# Minibinder substitutions against a YokE-like PH domain-containing protein

The target was a YokE-like PH domain-containing protein from Bacillales.

Target sequence: MANPKYTKIDERFGVIEYPVTLAEMVEISKEFPKTERNYYQYAFDALKKVMKAKEAIHYFEVANPKLTKTGFIVVGEHNLYLVMMKGGLFGGAEAEVVKYKDIKEVDFDIAQGLFGISLMNTGIIYLKVKKMLGTKKRTISNIPDYNVDGVLKAIRNKLK

Starting minibinder sequence: DEARTRRQSAYVERAKRAFLARLRELAEAGDGPAYFQFYIQFRRAFYRFVRMNGLNVDDYLLPD

Computed backbone of the complex, before any changes:
């Protein structure tokens, strides 16, 4: 028998129609399995602290915003948001705000997945971010490879 | 065709074994965020592959 819960999840993951608000992402996440909902909820709580209430989200995706930090990359109307899961006793997440005006370049790559399994291939986004003392490179890795192009295009659209 | 289907099925089974082994490693390490991110990414990619290749999702269900 088909599992309706899994069928719904696959359909929603493939067809999120951006832009959405954070409130709309919360509603979409209610269709996710319970374990996934909890993970997304940490991100939503962190984003509420730094995003405007009705700010448009142009792309929302899992990523490693730092080498060993799991979380999300969120292309908002006003800023790029990098969400890092805290882990540990209390859990939770933090959201870092990256102003679009400070992003000087964006590029991408594809990394081969673990065990040579192409289903586990990932996308990487490289940013050059303006700082007081020149520019610094920021690497956001572990993005699902089939969505890295969407994230890249959404960022580039904000840099025009 | 049947040869393509057999290759896809073998690939799916290999991917499921690697998935479960990696999840076990992450659970034993106690790295909750890494566990959930890997779980989310793999399930999304796996069911996308099954659906896009016309395979029956009911034949390839992953543990919840």
């Amino acid at each position: 028998m088909a599992n309706p819960k899994y069928t719904k999840i696959d359909e929603r993951f493939g067809v999120i129609e951006y832009p959405v608000t954070l409130a709309e992402m919360v509603e979409i996440s209610k269709e996710f399995p319970k374990t996934e909902r909890n993970y997304y909820q940490y991100a939503f709580d962190a984003l509420k602290k730094v995003m405007k209430a009705k700010e448009a989200i142009h792309y929302f995706e899992v990523a490693n915003p730092k080498l060993t930090k799991t979380g999300f990359i969120v292309v908002g109307e006003h800023n790029l948001y990098l969400v890092m899961m805290k882990g540990g006793l209390f859990g939770g997440a933090e959201a870092e705000v990256v102003k679009y005006k400070d992003i000087k370049e964006v590029d991408f790559d594809i990394a081969q997945g673990l065990f040579g399994i192409s289903l586990m291939n990932t996308g990487i986004i490289y940013l050059k971010v303006k700082k007081m003392l020149g520019t610094k490179k920021r690497t956001i890795s572990n993005i699902p490879d089939y969505n890295v192009d969407g994230v890249l295009k959404a960022i580039r659209n904000k840099l025009k | 065709d049947e040869a393509r289907t057999r290759r896809q099925s073998a690939y799916v089974e290999r991917a499921k074994r690697a998935f479960l082994a990696r999840l076990r490693e992450l659970a034993e390490a106690g790295d909750g965020p890494a566990y959930f991110q890997f779980y989310i990414q793999f399930r999304r990619a796996f069911y996308r592959f099954v659906r896009m290749n016309g395979l029956n999702v009911d034949d390839y269900l992953l543990p919840d």

All structures and binding effects described here were computed, and none was measured.

1. Q37Y replaced a glutamine in the binder's second helix that lay against target Y39 and T70 and hydrogen-bonded to target Y39, N64 and the backbone of A63 and G71. The mutant was predicted to bind more weakly, and the starting design remained the parent sequence. It could not be placed reliably on the target. A bulky tyrosine probably could not reproduce the bonds of an amide that acted as both donor and acceptor.

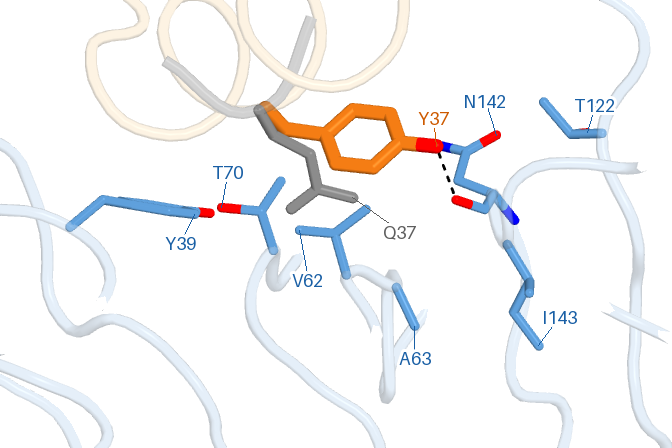
Q37Y near target Y39, A63, T70 and N142, with the old side chain in gray, the new one in orange and target residues in blue. These views use one predicted model apiece and draw its polar contacts as dashes; some don't hold up in repeat predictions, and the text doesn't count them.

2. A15M+Y39Q+I40K+R44M altered both helices. In helix 1, A15 had grazed target I117 and L119. In helix 2, Y39 had touched target E36, I40 had rested on target E36 and Y39, and R44 had met target F13 and formed a salt bridge with E61. Predicted binding was far weaker, and the substitutions were dropped. No dependable structure emerged, but burying a lysine and removing a salt bridge were both plausible costs.

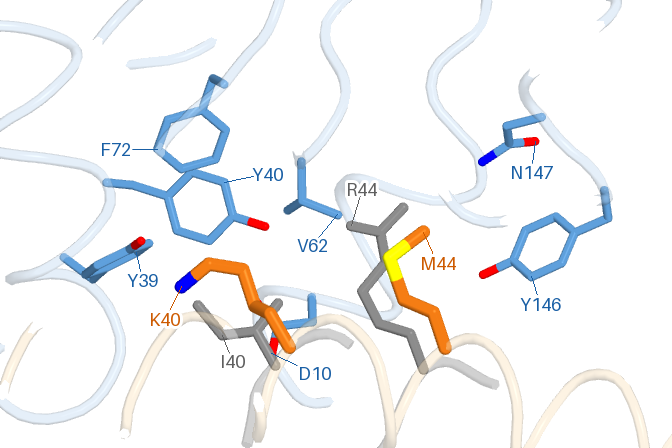
R44M and I40K, with target Y39, Y40, V62 and Y146.

3. Q41R changed a helix 2 glutamine that touched target V62 and hydrogen-bonded to the side chain and backbone of target N142. This mutant was predicted to bind far more tightly and became the parent sequence. The arginine kept the V62 contact and a bond to N142, reached target M120 and P144, and bonded to the backbone of target N121. Its length and hydrogen-bonding tip probably suited this site. The binder also shifted: its Y39 met target T35, and its R44 traded the salt bridge with target E61 for one with E36, plus a bond to target Y40.

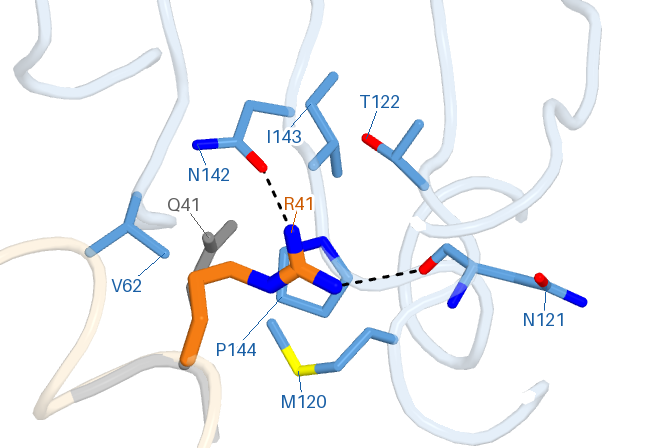
Q41R among target V62, M120, N121, N142 and P144.

4. I40T+R44D+A45Y+R51Y fell within helix 2. I40 had contacted target E36, Y39 and V62, and A45 target L119. R44 had paired with target E36 and bonded to Y40, while R51 had paired with target D10. The result was a far poorer predicted binder, which was set aside. Its position on the target was uncertain. Losing both salt bridges and placing an acid near target E36 may have contributed, although no substitution was tested alone.

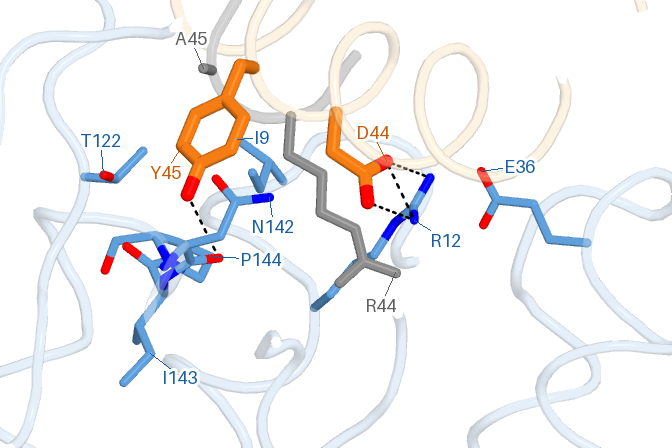
R44D and A45Y, with target R12, E36, N142 and P144.

5. A34V+Y39F+R48E+D64Y covered helix 2 and the binder's last residue. A34 had brushed target T70, Y39 had leaned on target T35 and E36, R48 had lain against target Y146, and D64 had hydrogen-bonded to target T35. Binding was predicted to be much weaker, so the parent sequence stayed. Without a trustworthy model of the complex, the cause remained open. Glutamate may have been a poor replacement for an arginine lying against an aromatic ring.

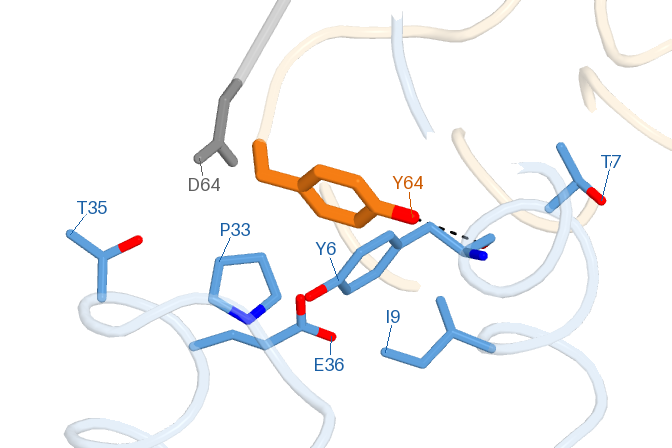
D64Y, with target Y6, P33, T35 and E36.

6. V12L+F19Y+F36M+F38L combined two helix 1 positions that had no consistent target contact with two in helix 2. F36 had touched target T35, Y39 and L89, and F38 target M120. The mutant was a better predicted binder, and all four substitutions entered the parent sequence. M36 lay along target T35, E36 and Y39, and L38 met target F115, while L12 and Y19 still made no lasting contact. Binder Y11 gained hydrogen bonds to target S118 and the L119 backbone, and binder Q37 lost its bond to target N64. Replacing rigid rings with aliphatic side chains may have eased the fit, but no single substitution could be credited.

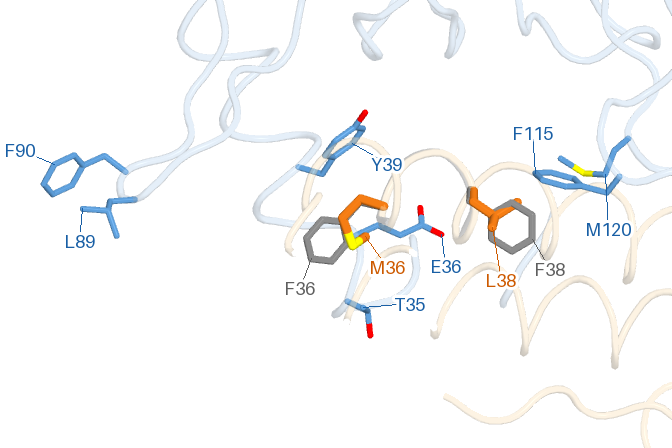
F36M and F38L, with target T35, E36, Y39, F115 and M120.

7. L12F+A45S+F46Y+R48Y changed one helix 1 residue that had stayed clear of the target and three in helix 2. A45 had sat against target L119, F46 had only skimmed it, and R48 had contacted target F13 and Y146. Predicted binding was weaker, and the set was not kept. F12 now reached target L119, S45 met target Y146 instead of L119, and Y46 and Y48 retained their predecessors' partners. Binder P33 lost target M85 and binder R41 lost target V62, suggesting that helix 2 was less well seated.

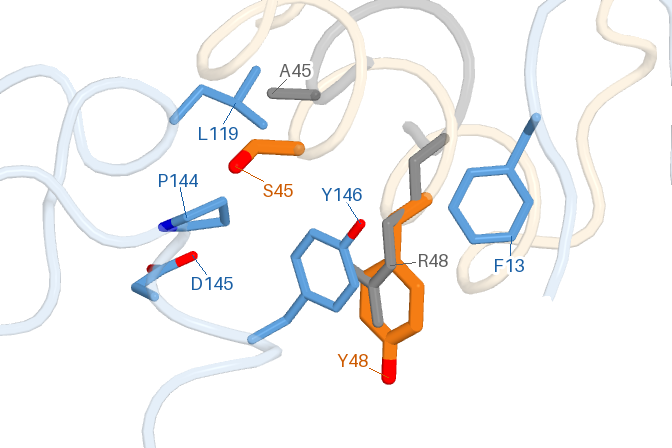
A45S and R48Y, with target F13, L119 and Y146.

8. R41L replaced the helix 2 arginine that contacted target V62, M120 and P144 and bonded to target N142 and the N121 backbone. The mutant was predicted to bind far more weakly, and R41 was retained. No reliable binding arrangement was found. Leucine is shorter and has no side-chain hydrogen bonds to offer, so hydrophobic contact alone was apparently not enough here.

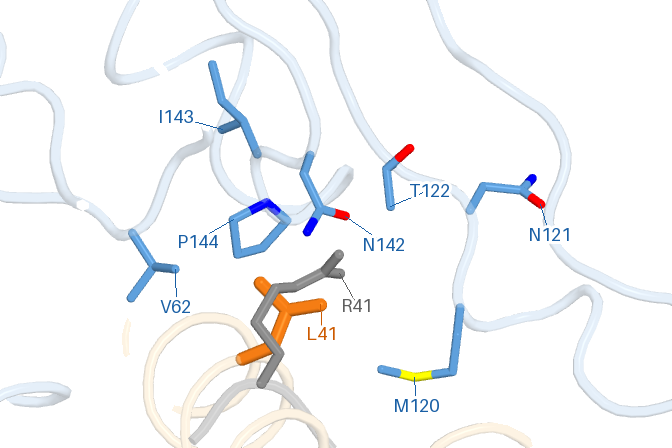
R41L among target V62, M120, N121, N142 and P144.

9. F42L altered a helix 2 ring that rested on target L119 and M120. This gave a poorer predicted binder and was not carried forward. Leucine kept only the M120 contact, and the binder moved. Its Y19 reached target L114 and I117, but its P33 backbone lost a bond to target T70 and its Y39 left target T35. The larger ring was probably needed to span both hydrophobic side chains.

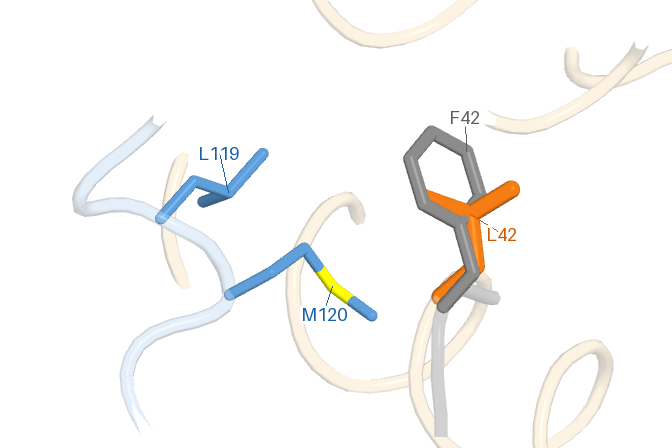
F42L beside target L119 and M120.

10. Y39R exchanged the binder's helix 2 tyrosine that hydrogen-bonded to target T35 and lay against T35 and E36. Predicted binding was about the same, and the parent sequence was unchanged. Arginine only grazed target T35, while binder M36 lost its contact with T35 and binder R44 its bond to target Y40. These interactions seemed to add little.

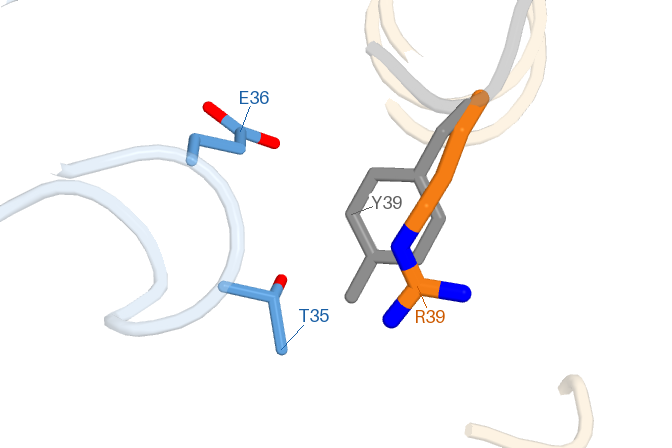
Binder Y39R beside target T35 and E36.

11. I40A shortened a helix 2 side chain that contacted target E36 and Y39. The mutant was a far poorer predicted binder, so isoleucine stayed. Alanine still touched target E36 but no longer reached target Y39. Binder P33 lost its backbone bond to target T70, and new bonds from binder Q37 to target N64 and N142 did not compensate. Nonpolar bulk against the target's tyrosine ring appeared to be important.

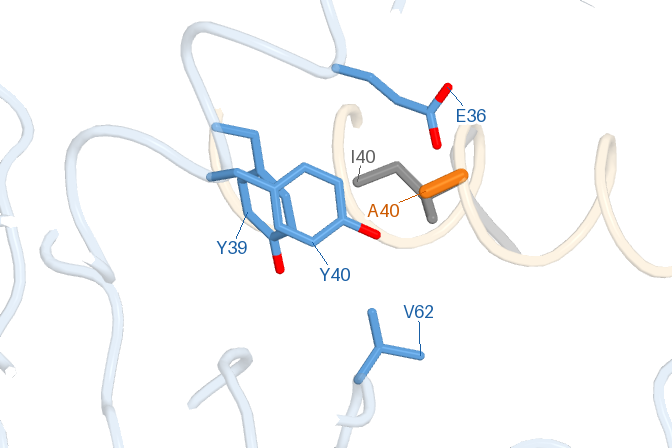
I40A, with target E36, Y39, Y40 and V62.

12. E13D changed a helix 1 residue with no persistent target contact. Predicted binding was essentially unchanged, and the substitution was not adopted. Aspartate also stayed off the target, although binder R41 lost its contact with target P144. Keeping the same charge outside the interface probably explained the tolerance.

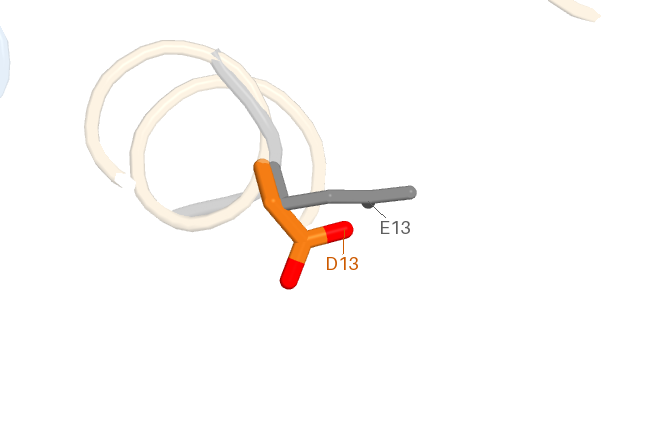
E13D, with no target residue close enough to be drawn.

13. R22K+F42G+R44E+A45Y involved both helices. R22, in helix 1, had lain against target F115. F42 had covered target L119 and M120, R44 had bonded to target Y40, and A45 had touched target L119. The mutant was predicted to bind much more weakly and was discarded. Its contacts could not be modelled with confidence. Glycine removed the ring whose loss had been costly in mutant 9 and may have loosened the helix, though the other substitutions could also have contributed.

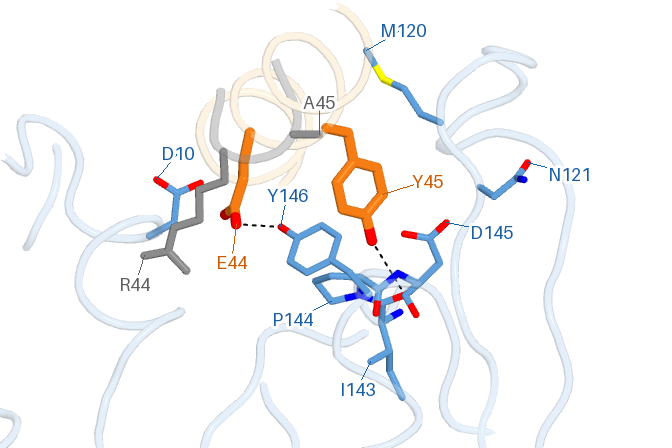
A45Y and R44E, with target D10, M120, P144 and Y146.

14. A15L enlarged a helix 1 alanine that lightly touched target I117 and L119. Predicted binding was weaker, and alanine was kept. Leucine made fuller contact with both residues, but binder Y11 lost its packing and backbone bond with target L119, and binder Y39 lost its bond to target T35. The added bulk may have displaced more useful interactions than it supplied.

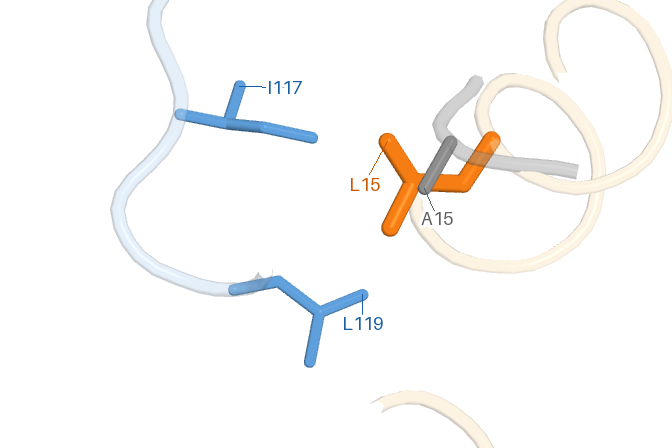
A15L beside target I117 and L119.

15. Y39W put a larger ring in place of the helix 2 tyrosine that bonded to target T35 and touched target E36. The mutant was predicted to bind about as tightly as the parent sequence, which was retained. Tryptophan rested on target P33, T35 and E36 without the hydrogen bond. Together with Y39R, this suggested a permissive position at which that bond was dispensable.

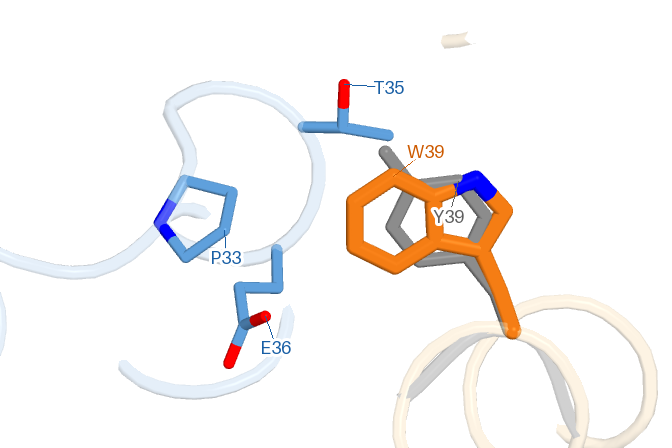
Binder Y39W, with target P33, T35 and E36.

16. L38V+F42L+F46H+Y47Q ran along helix 2. L38 had contacted target F115, F42 target L119 and M120, and Y47 target R12, while F46 had brushed target L119. The combination made a far poorer predicted binder and was dropped. V38 only grazed target M120, L42 again lost target L119, H46 remained marginal, and Q47 met target Y6. Binder Y19 gained contacts with target L114 and M120, but binder Y39 left target T35 and E36. The smaller side chains probably covered the target's hydrophobic loop less well.

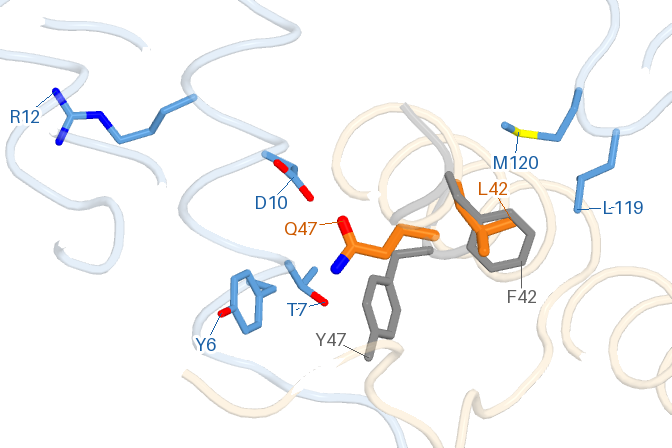
Y47Q and F42L, with target Y6, R12, L119 and M120.

17. A34V+L38I+R41M+R48V also lay in helix 2. A34 had skimmed target T70, L38 had met target F115, and R48 had touched target F13 and Y146. R41 had sat among target V62, M120 and P144, bonding to N121 and N142. Predicted binding was far weaker, leaving the parent sequence in place. M41 kept only target V62 and V48 only target F13, while V34 and I38 made glancing contacts. Binder Q37 lost its bonds to target Y39 and G71 but gained one to N64. The loss of R41 was a likely contributor, given mutant 8.

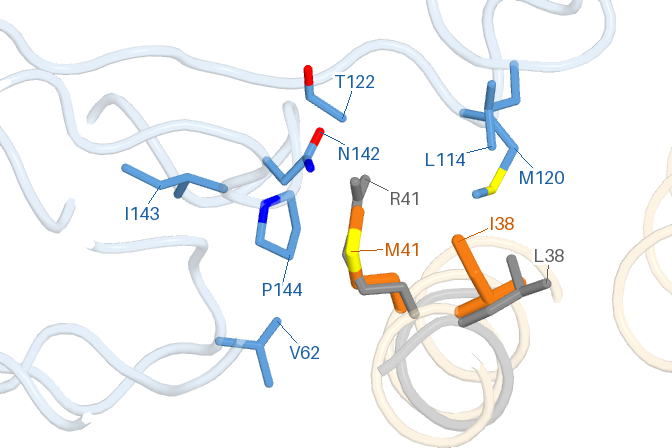
R41M and L38I, with target V62, L114, M120, N142 and P144.

18. K16R+Q37S+R41H+F46Y joined a helix 1 position without regular target contact to three in helix 2. Q37 had bonded to target Y39, A63 and G71, R41 had bonded to target N121 and N142, and F46 had just reached target L119. The mutant was predicted to bind far more weakly and was not kept. S37 touched target T70 and bonded to target N142, H41 retained only target P144, Y46 lay against target L119, and R16 stayed clear. The shorter residues at 37 and 41 probably could not reach the target's backbone groups, though their effects were not separated.

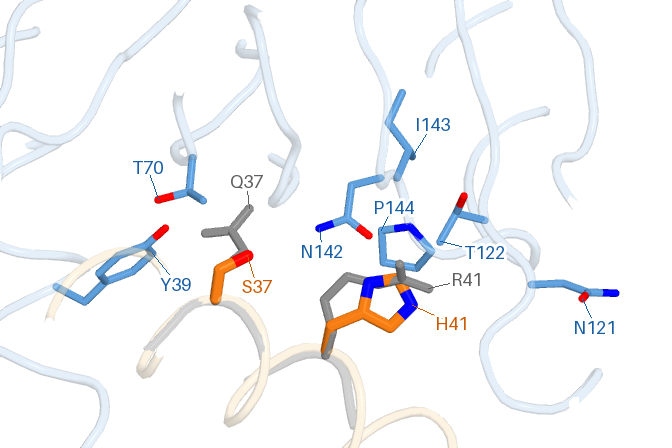
R41H and Q37S, with target Y39, T70, N121, N142 and P144.

The best design overall was mutant 6, which differed from the start by V12L+F19Y+F36M+F38L+Q41R. It was predicted to bind far more tightly than the starting design, and its interface was modelled with confidence.

Final sequence: DEARTRRQSAYLERAKRAYLARLRELAEAGDGPAYMQLYIRFRRAFYRFVRMNGLNVDDYLLPD

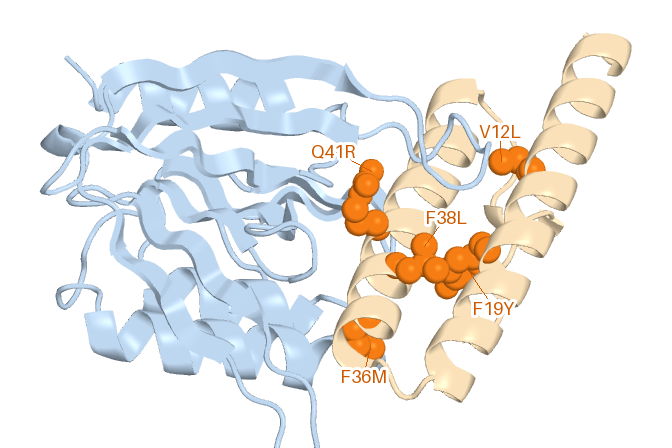
The final complex, with the target in pale blue, the binder in pale orange and the side chains that differ from the start as orange spheres.

The predictions favored an interface carried by binder positions 37, 40, 41 and 42 in helix 2. Position 41 did best with arginine, long enough to lie against target V62, M120 and P144 while hydrogen-bonding to N121 and N142. Position 40 called for a nonpolar side chain such as isoleucine that reached target Y39. Glutamine was preferred at 37, where it bonded to target Y39 and the backbone of A63 and G71, and phenylalanine at 42, where it spanned target L119 and M120. Binder M36 and L38 were favored only as part of a group with L12 and Y19. Binder position 39 accepted tyrosine, arginine or tryptophan, and position 13 either acid.

On the binder, the predictions argued against leucine at 41, smaller side chains at 40 or 42, tyrosine at 37 and added bulk at 15. Acids at 44 or 48 and tyrosine at 45 appeared only in combined mutants with far weaker predicted binding, so the case for avoiding them was less direct.